Designing a minibinder for an archaeal MoaD/ThiS family protein

How does a small helical binder hold a surface that is greasy in some places and charged in others? This site, on a MoaD/ThiS family protein from a Candidatus Bathyarchaeota archaeon, combines hydrophobic strands, loops carrying polar groups and a glycine-rich tail. A partner has to cover the hydrocarbon while making up for any water it strips from the polar atoms.

The target sequence: MLRVKVVLFGHLREAVGCKELEIENLNITQVNDVIDFLKNKFPNFKEILGKLAPGEAIAILVNNKVALKNAELKNGDEVVLIPPISGG

The starting design, 72 residues long: DKKKFLKEMVKEFKEEEPKSEKEIMKFLRKQYKIARQKGLAELSSLINAFVIAAAKNPSAVDVSDEHLNEIL

The predicted pose of the binder on its target:
């Protein structure tokens, strides 16, 4: 069973109600699985992701290293999710 | 190019050492503007990621060609 720490920035903190949480789940193997878990548990998080404009994306760090959504996760990993910042 | 931009951005972050959230946001807005002027607006999410990583631990930020090739 993987245990992953998730750290949230910006509006994502408000959508989830905390700055960080731990997820313990057998079905988590990639960052995408963490994102899907959060979408299913927190409707406001799902809403934020559904409202992303074309070309906007959630930025991802795994253990302080820049990562893509398909990055594989190991037990004890830290995933940081960063929302788009308005451009301009 | 993309790799050159990201390497230079991280170097500038380390030299300026922005500390507060306000200073980090100002740095980000500057980088978005430069990226847009260079036709690199697609890097906005990676700009966010590298700046936040550098803010947390500047010495551990990986801008090697090997890593950049993986994420670009």
């Amino acid at each position: 069973m993987l245990r992953v720490k998730v750290v949230l920035f910006g509006h994502l903190r408000e959508a989830v109600g905390c700055k960080e949480l731990e997820i313990e789940n057998l079905n988590i193997t990639q960052v995408n699985d963490v994102i899907d878990f959060l979408k299913n548990k927190f409707p406001n998080f799902k809403e934020i992701l559904g409202k992303l404009a074309p070309g906007e994306a959630i930025a991802i760090l795994v253990n302080n290293k820049v990562a893509l959504k398909n990055a594989e996760l190991k037990n004890g990993d830290e995933v940081v999710l960063i929302p788009p910042i308005s451009g301009g | 190019d993309k790799k050159k931009f990201l390497k230079e951005m991280v170097k500038e972050f380390k030299e300026e050492e922005p500390k507060s959230e306000k200073e980090i946001m100002k740095f980000l807005r500057k980088q978005y503007k430069i990226a847009r002027q260079k036709g690199l607006a697609e890097l906005s999410s990676l700009i966010n990621a590298f700046v936040i990583a550098a803010a947390k631990n500047p010495s551990a930020v990986d801008v090697s060609d090997e890593h950049l090739n993986e994420i670009l």

The binder's third helix lies across target F9, A57, L61, V66 and I82. Its second helix meets target I85 in the tail, and its fourth meets target K65, V66 and L68. Every structure and outcome here comes from a computer prediction, and none from a lab measurement. All mutations are in the binder, and each variant is built on the best design so far.

We begin with A to Y at position 49. The predicted outcome is a large loss of affinity. In the third helix, A49 rests its methyl group against target V66, whereas the tyrosine variant has no reliable bound structure. An aromatic ring probably needs more room than there is.

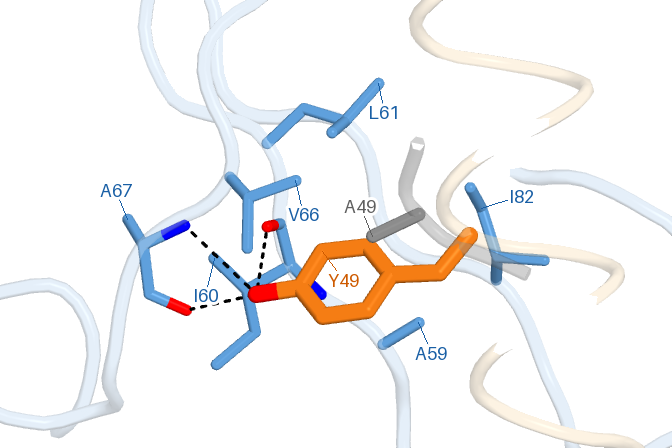
A to Y at position 49, with the old side chain gray, the new one orange and target residues, including L61, V66 and I82, blue. Throughout, dashed lines are the polar contacts of just the one model drawn; the text goes by what most predictions agree on, which may be fewer bonds.

With F to L at position 50, modelled binding is weaker than in the starting design. Both side chains lie against target V66, so the contacts alone do not explain the drop. The broad, flat ring may fill this space better than leucine does.

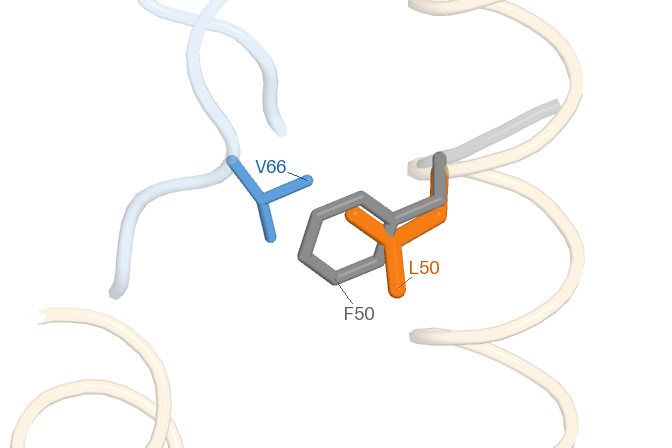
F to L at position 50, with target V66.

Next come F to I at position 50 and I to Y at position 71, and the result is predicted to be a far looser binder. Originally F50 touches target V66, and I71, in the fourth helix, touches target V66 and L68. The variant cannot be placed on the target with confidence. Reshaping two neighbors of one valine may spoil the fit, though either mutation could be responsible.

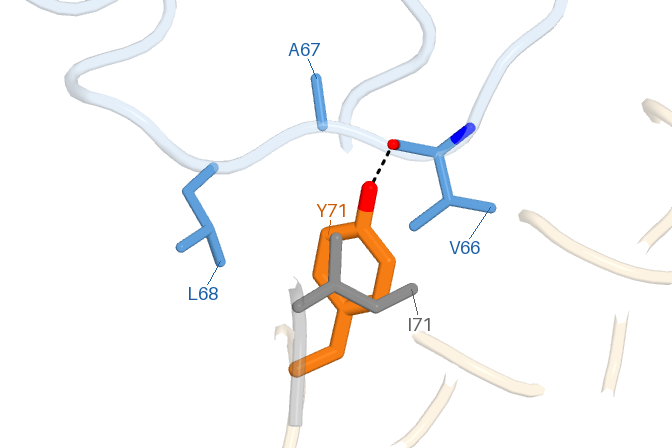
I to Y at position 71, with target V66, A67 and L68.

For D to S at position 1, the prediction is a gain of affinity. Neither residue keeps a steady contact with the target, so the interface offers no explanation. Removing a negative charge from the binder's N-terminus might act indirectly. S1 is carried forward.

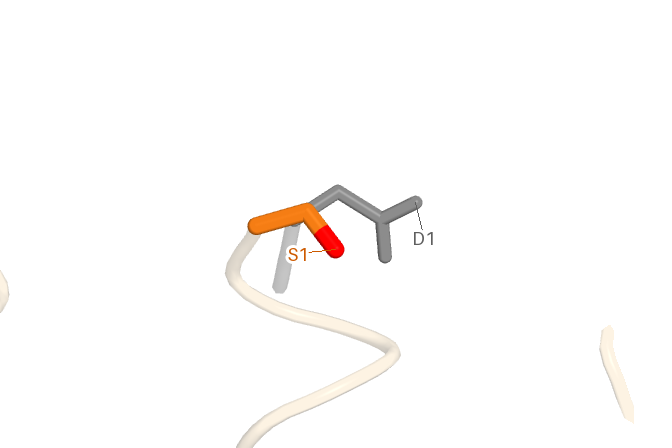
D to S at position 1, with no target residue near enough to draw.

In the variant with H to Y at position 67, computed binding is weaker than in the best design so far. H67, in the fourth helix, leans on target K65 and hydrogen bonds to the backbone of target V66. Tyrosine keeps that bond but leans on V66 instead. Binder S44 and S45 pick up hydrogen bonds to the target backbone, yet binder A49 and A53 lose their packing against target V66 and L61. The larger ring may be unseating the third helix.

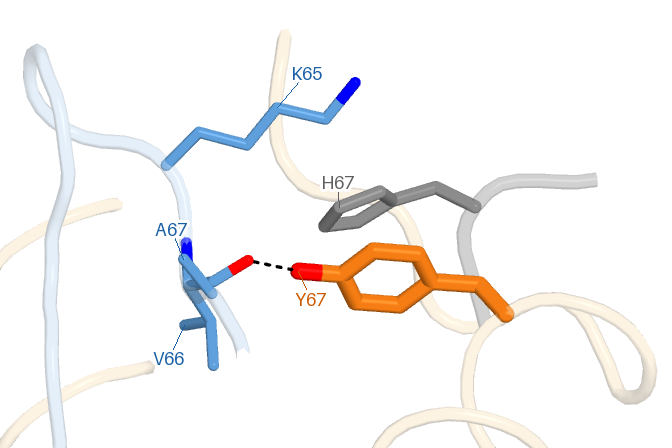
H to Y at position 67, with target K65, V66 and A67.

Pairing E to P at position 21 with E to R at position 70 gives what is expected to be a much looser binder. Position 21, in the second helix, has no steady target contact before or after. E70, in the fourth, grazes target L68, and arginine loses even that. The binder shifts, gaining hydrogen bonds to the backbone of target I85 while its third helix loses contacts with target L61 and N64. Either the proline's rigid backbone or the charge reversal could be behind the move.

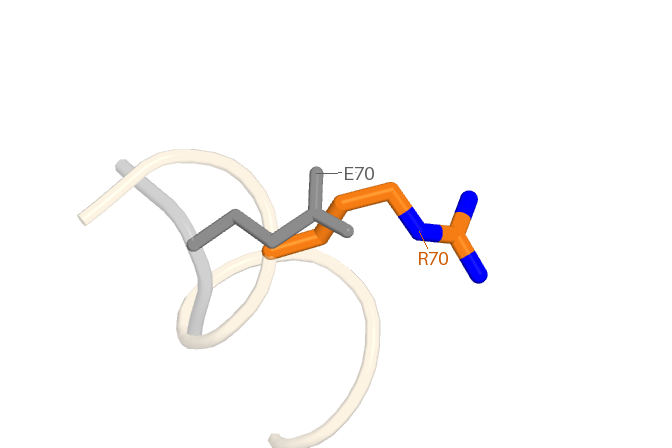
E to R at position 70, with no target residue close enough to show.

For N to S at position 48 together with I to A at position 52, a loss of affinity is predicted. These third-helix residues originally cover hydrophobic ground, N48 on target I85 and I52 on target F9, L61 and I82. Their smaller replacements only brush the surface. Less buried hydrocarbon is a plausible cause, but the two effects cannot be separated.

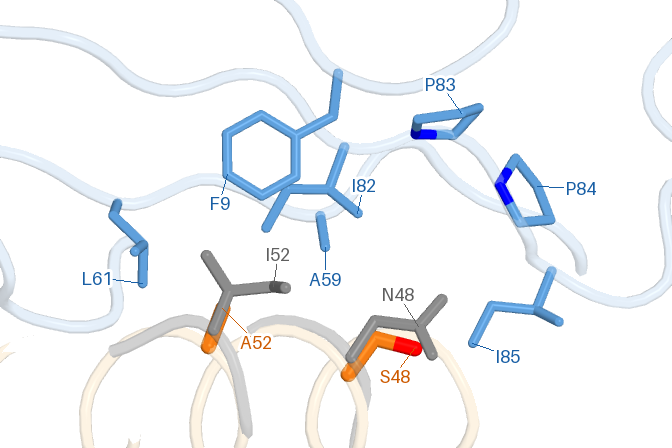
N to S at position 48 and I to A at position 52, with target F9, L61, I82 and I85.

With K to E at position 56, modelled binding is weaker than in the best design so far. K56, at the end of the third helix, lies along target N64 and forms a salt bridge with target E78. Glutamate hardly reaches target F9 and N64, the bridge is gone, and binder I52 slips off target L61. Putting one negative charge near another is the likely cost.

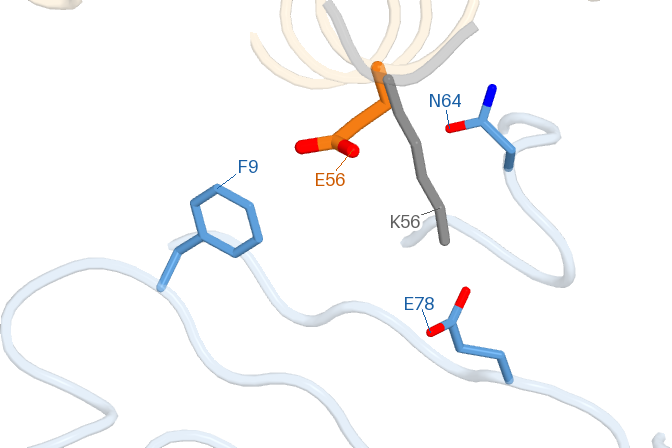
K to E at position 56, with target F9, N64 and E78.

The mutation D to N at position 62 yields a looser binder in the prediction. D62 sits in the loop before the fourth helix and forms a salt bridge with target K65. Asparagine is nearly the same shape but neutral, and it only grazes the lysine, which suggests that the charge matters.

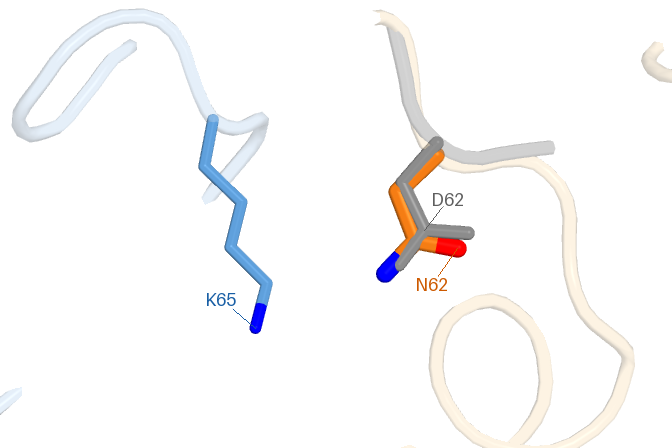
D to N at position 62, with target K65.

For S to I at position 45 plus A to L at position 53, the computed outcome is a loss of affinity. Isoleucine touches target A57 and A59, as serine did. Leucine keeps the contact with target L61 and adds packing on N64, but loses the backbone hydrogen bond that A53 made to N64. Binder M25 and N48 gain contacts, while binder I52 and K56 lose them with target L61 and N64. Bulk at either position may keep the third helix from lying close.

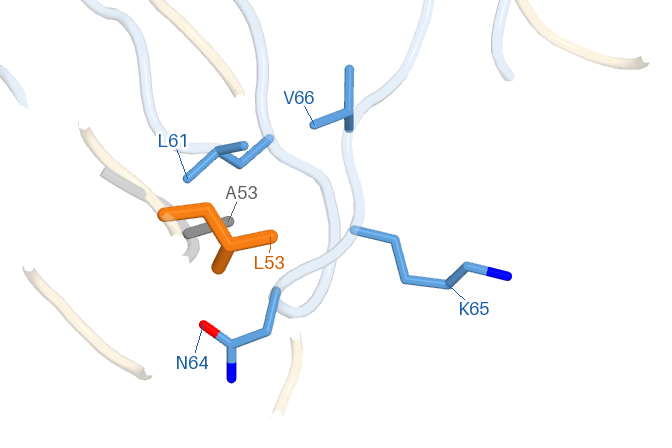
A to L at position 53, with target L61, N64, K65 and V66.

In the variant with D to Q at position 62, predicted binding is weaker than in the best design so far. The salt bridge to target K65 gives way to a glancing touch. Glutamine reaches farther than asparagine, but length apparently does not make up for the missing charge.

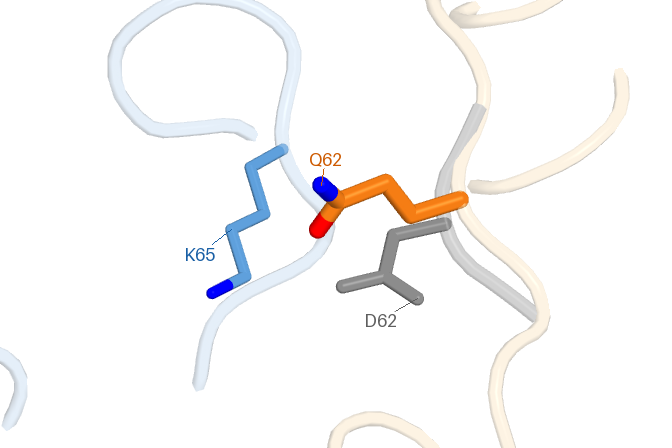
D to Q at position 62, with target K65.

Now comes A to I at position 49, which is predicted to make a far looser binder. In place of alanine's contact with target V66, there is again no dependable bound structure. Isoleucine is hydrophobic and would ordinarily suit a valine neighbor, so this result and the tyrosine one both point to a lack of space.

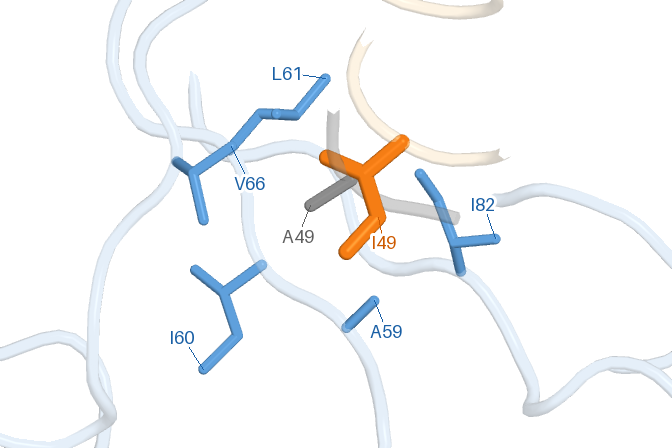
A to I at position 49, with target A59, L61, V66 and I82.

For K to R at position 56, the predicted outcome is a gain of affinity. Arginine keeps the salt bridge with target E78 and hydrogen bonds to target N64, which lysine only lay against. Its guanidinium group has several hydrogen bond donors, which probably lets it serve both partners. Elsewhere, binder M25 gains contact with target I85 and binder I52 loses target L61. R56 joins S1 in the best design so far.

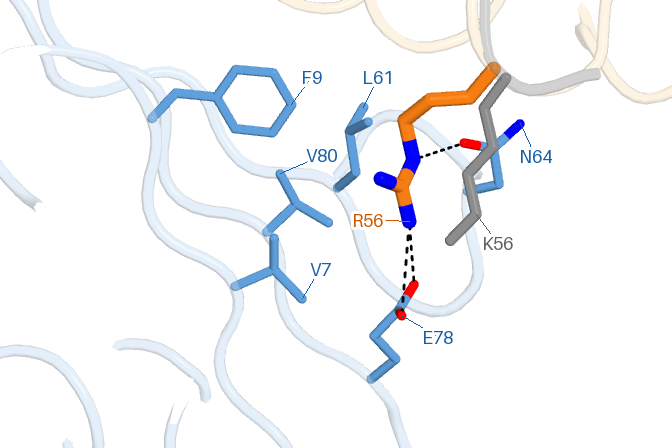
K to R at position 56, with target F9, N64 and E78.

With H to Y at position 67, this time alongside R56, modelled binding is weaker than in the best design so far. Tyrosine again keeps the hydrogen bond to the backbone of target V66 and trades packing on target K65 for V66. Here binder I71 loses target L68. The knock-on effects differ between the two tries, but both suggest that histidine fits its neighbors better.

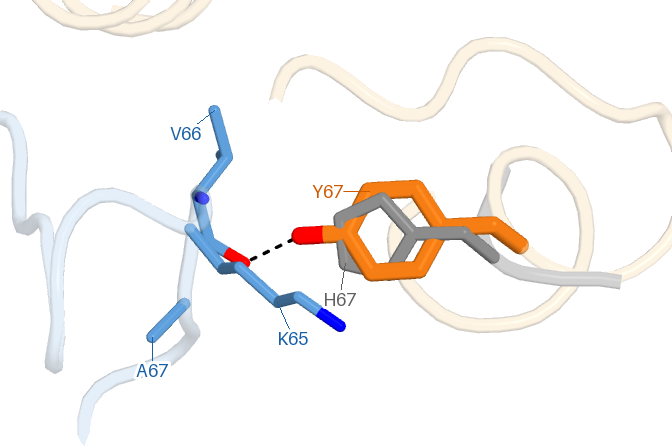
H to Y at position 67, with target K65, V66 and A67.

The mutation S to L at position 45 produces what is computed to be a looser binder. Serine touches target A57, leucine touches both A57 and A59, and binder Y32 newly reaches target G87. The added contacts do not account for the decline. Like the earlier isoleucine, leucine may be too bulky or too greasy for this part of the third helix.

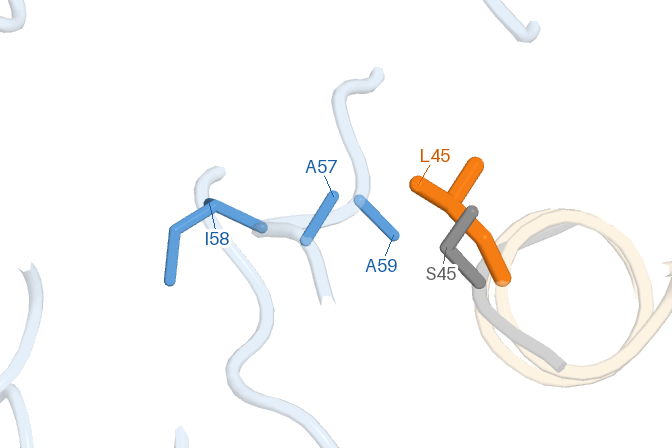
S to L at position 45, with target A57, I58 and A59.

For F to I at position 50 combined with A to N at position 53, the prediction is a large loss of affinity. Isoleucine scarcely meets target V66, which phenylalanine covered. Asparagine stays on target L61, packs against N64 and hydrogen bonds to its backbone. Meanwhile, binder R56 swaps its hydrogen bond to target N64 for contact with F9, and binder I71 loses target L68. Neither mutation is isolated, although every variant that replaces F50 has lost predicted affinity.

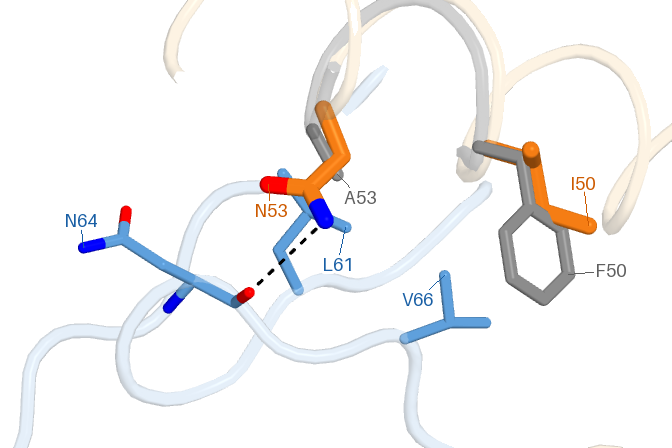
A to N at position 53 and F to I at position 50, with target L61, N64 and V66.

In the variant with N to T at position 48 and N to Q at position 57, predicted binding is stronger than in the best design so far. N48 lay against target I85, whereas threonine settles on target A59 and I82, which may suit its methyl group. In the loop after the third helix, the longer glutamine turns a faint touch on target N64 into packing. Binder H67 also gains contact with target V66. Either mutation or both could explain the gain, and both are kept.

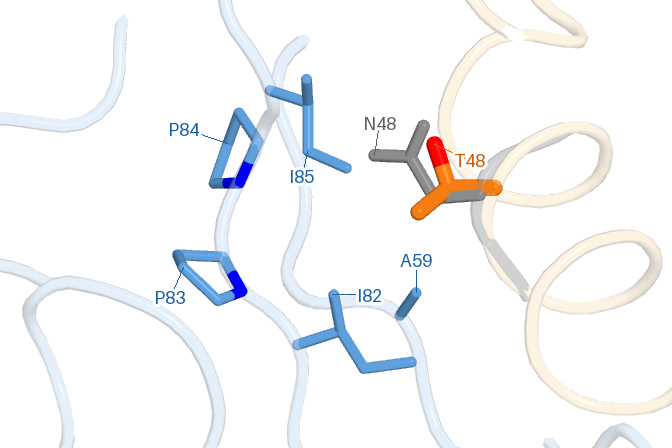
N to T at position 48, with target A59, I82 and I85.

That variant, carrying S1, T48, R56 and Q57, is the best overall. Its modelled interface is confident, and it is predicted to bind far better than the starting design.

The final sequence: SKKKFLKEMVKEFKEEEPKSEKEIMKFLRKQYKIARQKGLAELSSLITAFVIAAARQPSAVDVSDEHLNEIL

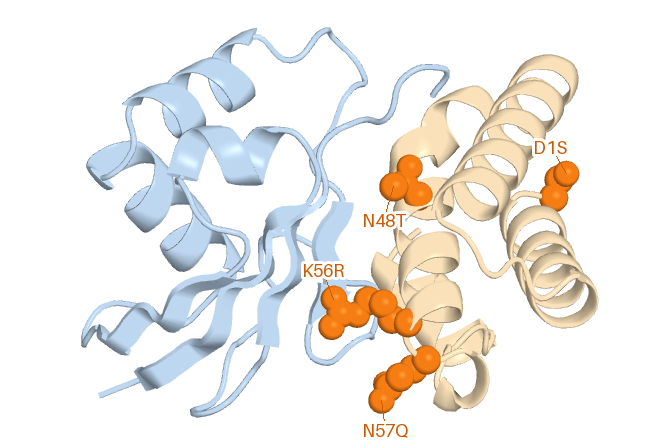
The final complex, with the target pale blue, the binder pale orange and side chains that differ from the start as orange spheres.

What the predictions favor against this target is a third helix that lies close to the strands. That means small side chains at binder 45 and 49, and probably at 53, where alanine touches target L61 and makes a backbone hydrogen bond to N64. Larger hydrophobic residues do the covering: binder F50 on target V66, I52 on target F9 and I82, and I71 on target V66 and L68. The evidence for positions 52, 53 and 71 comes only from paired mutations, as does the support for T48 and Q57.

Around that core, the predictions favor arginine at binder 56 for target E78 and N64, a negative charge at 62 for target K65, and histidine at 67 beside target K65 and V66. In the final model, binder M25 and Y32 pack on the target's tail while binder R29, R36 and S44 hydrogen bond to its backbone, though none of these five was varied. The changes to avoid are bulk at 45 and especially 49, an aliphatic replacement for the ring at 50, tyrosine at 67, and anything that gives up either salt bridge.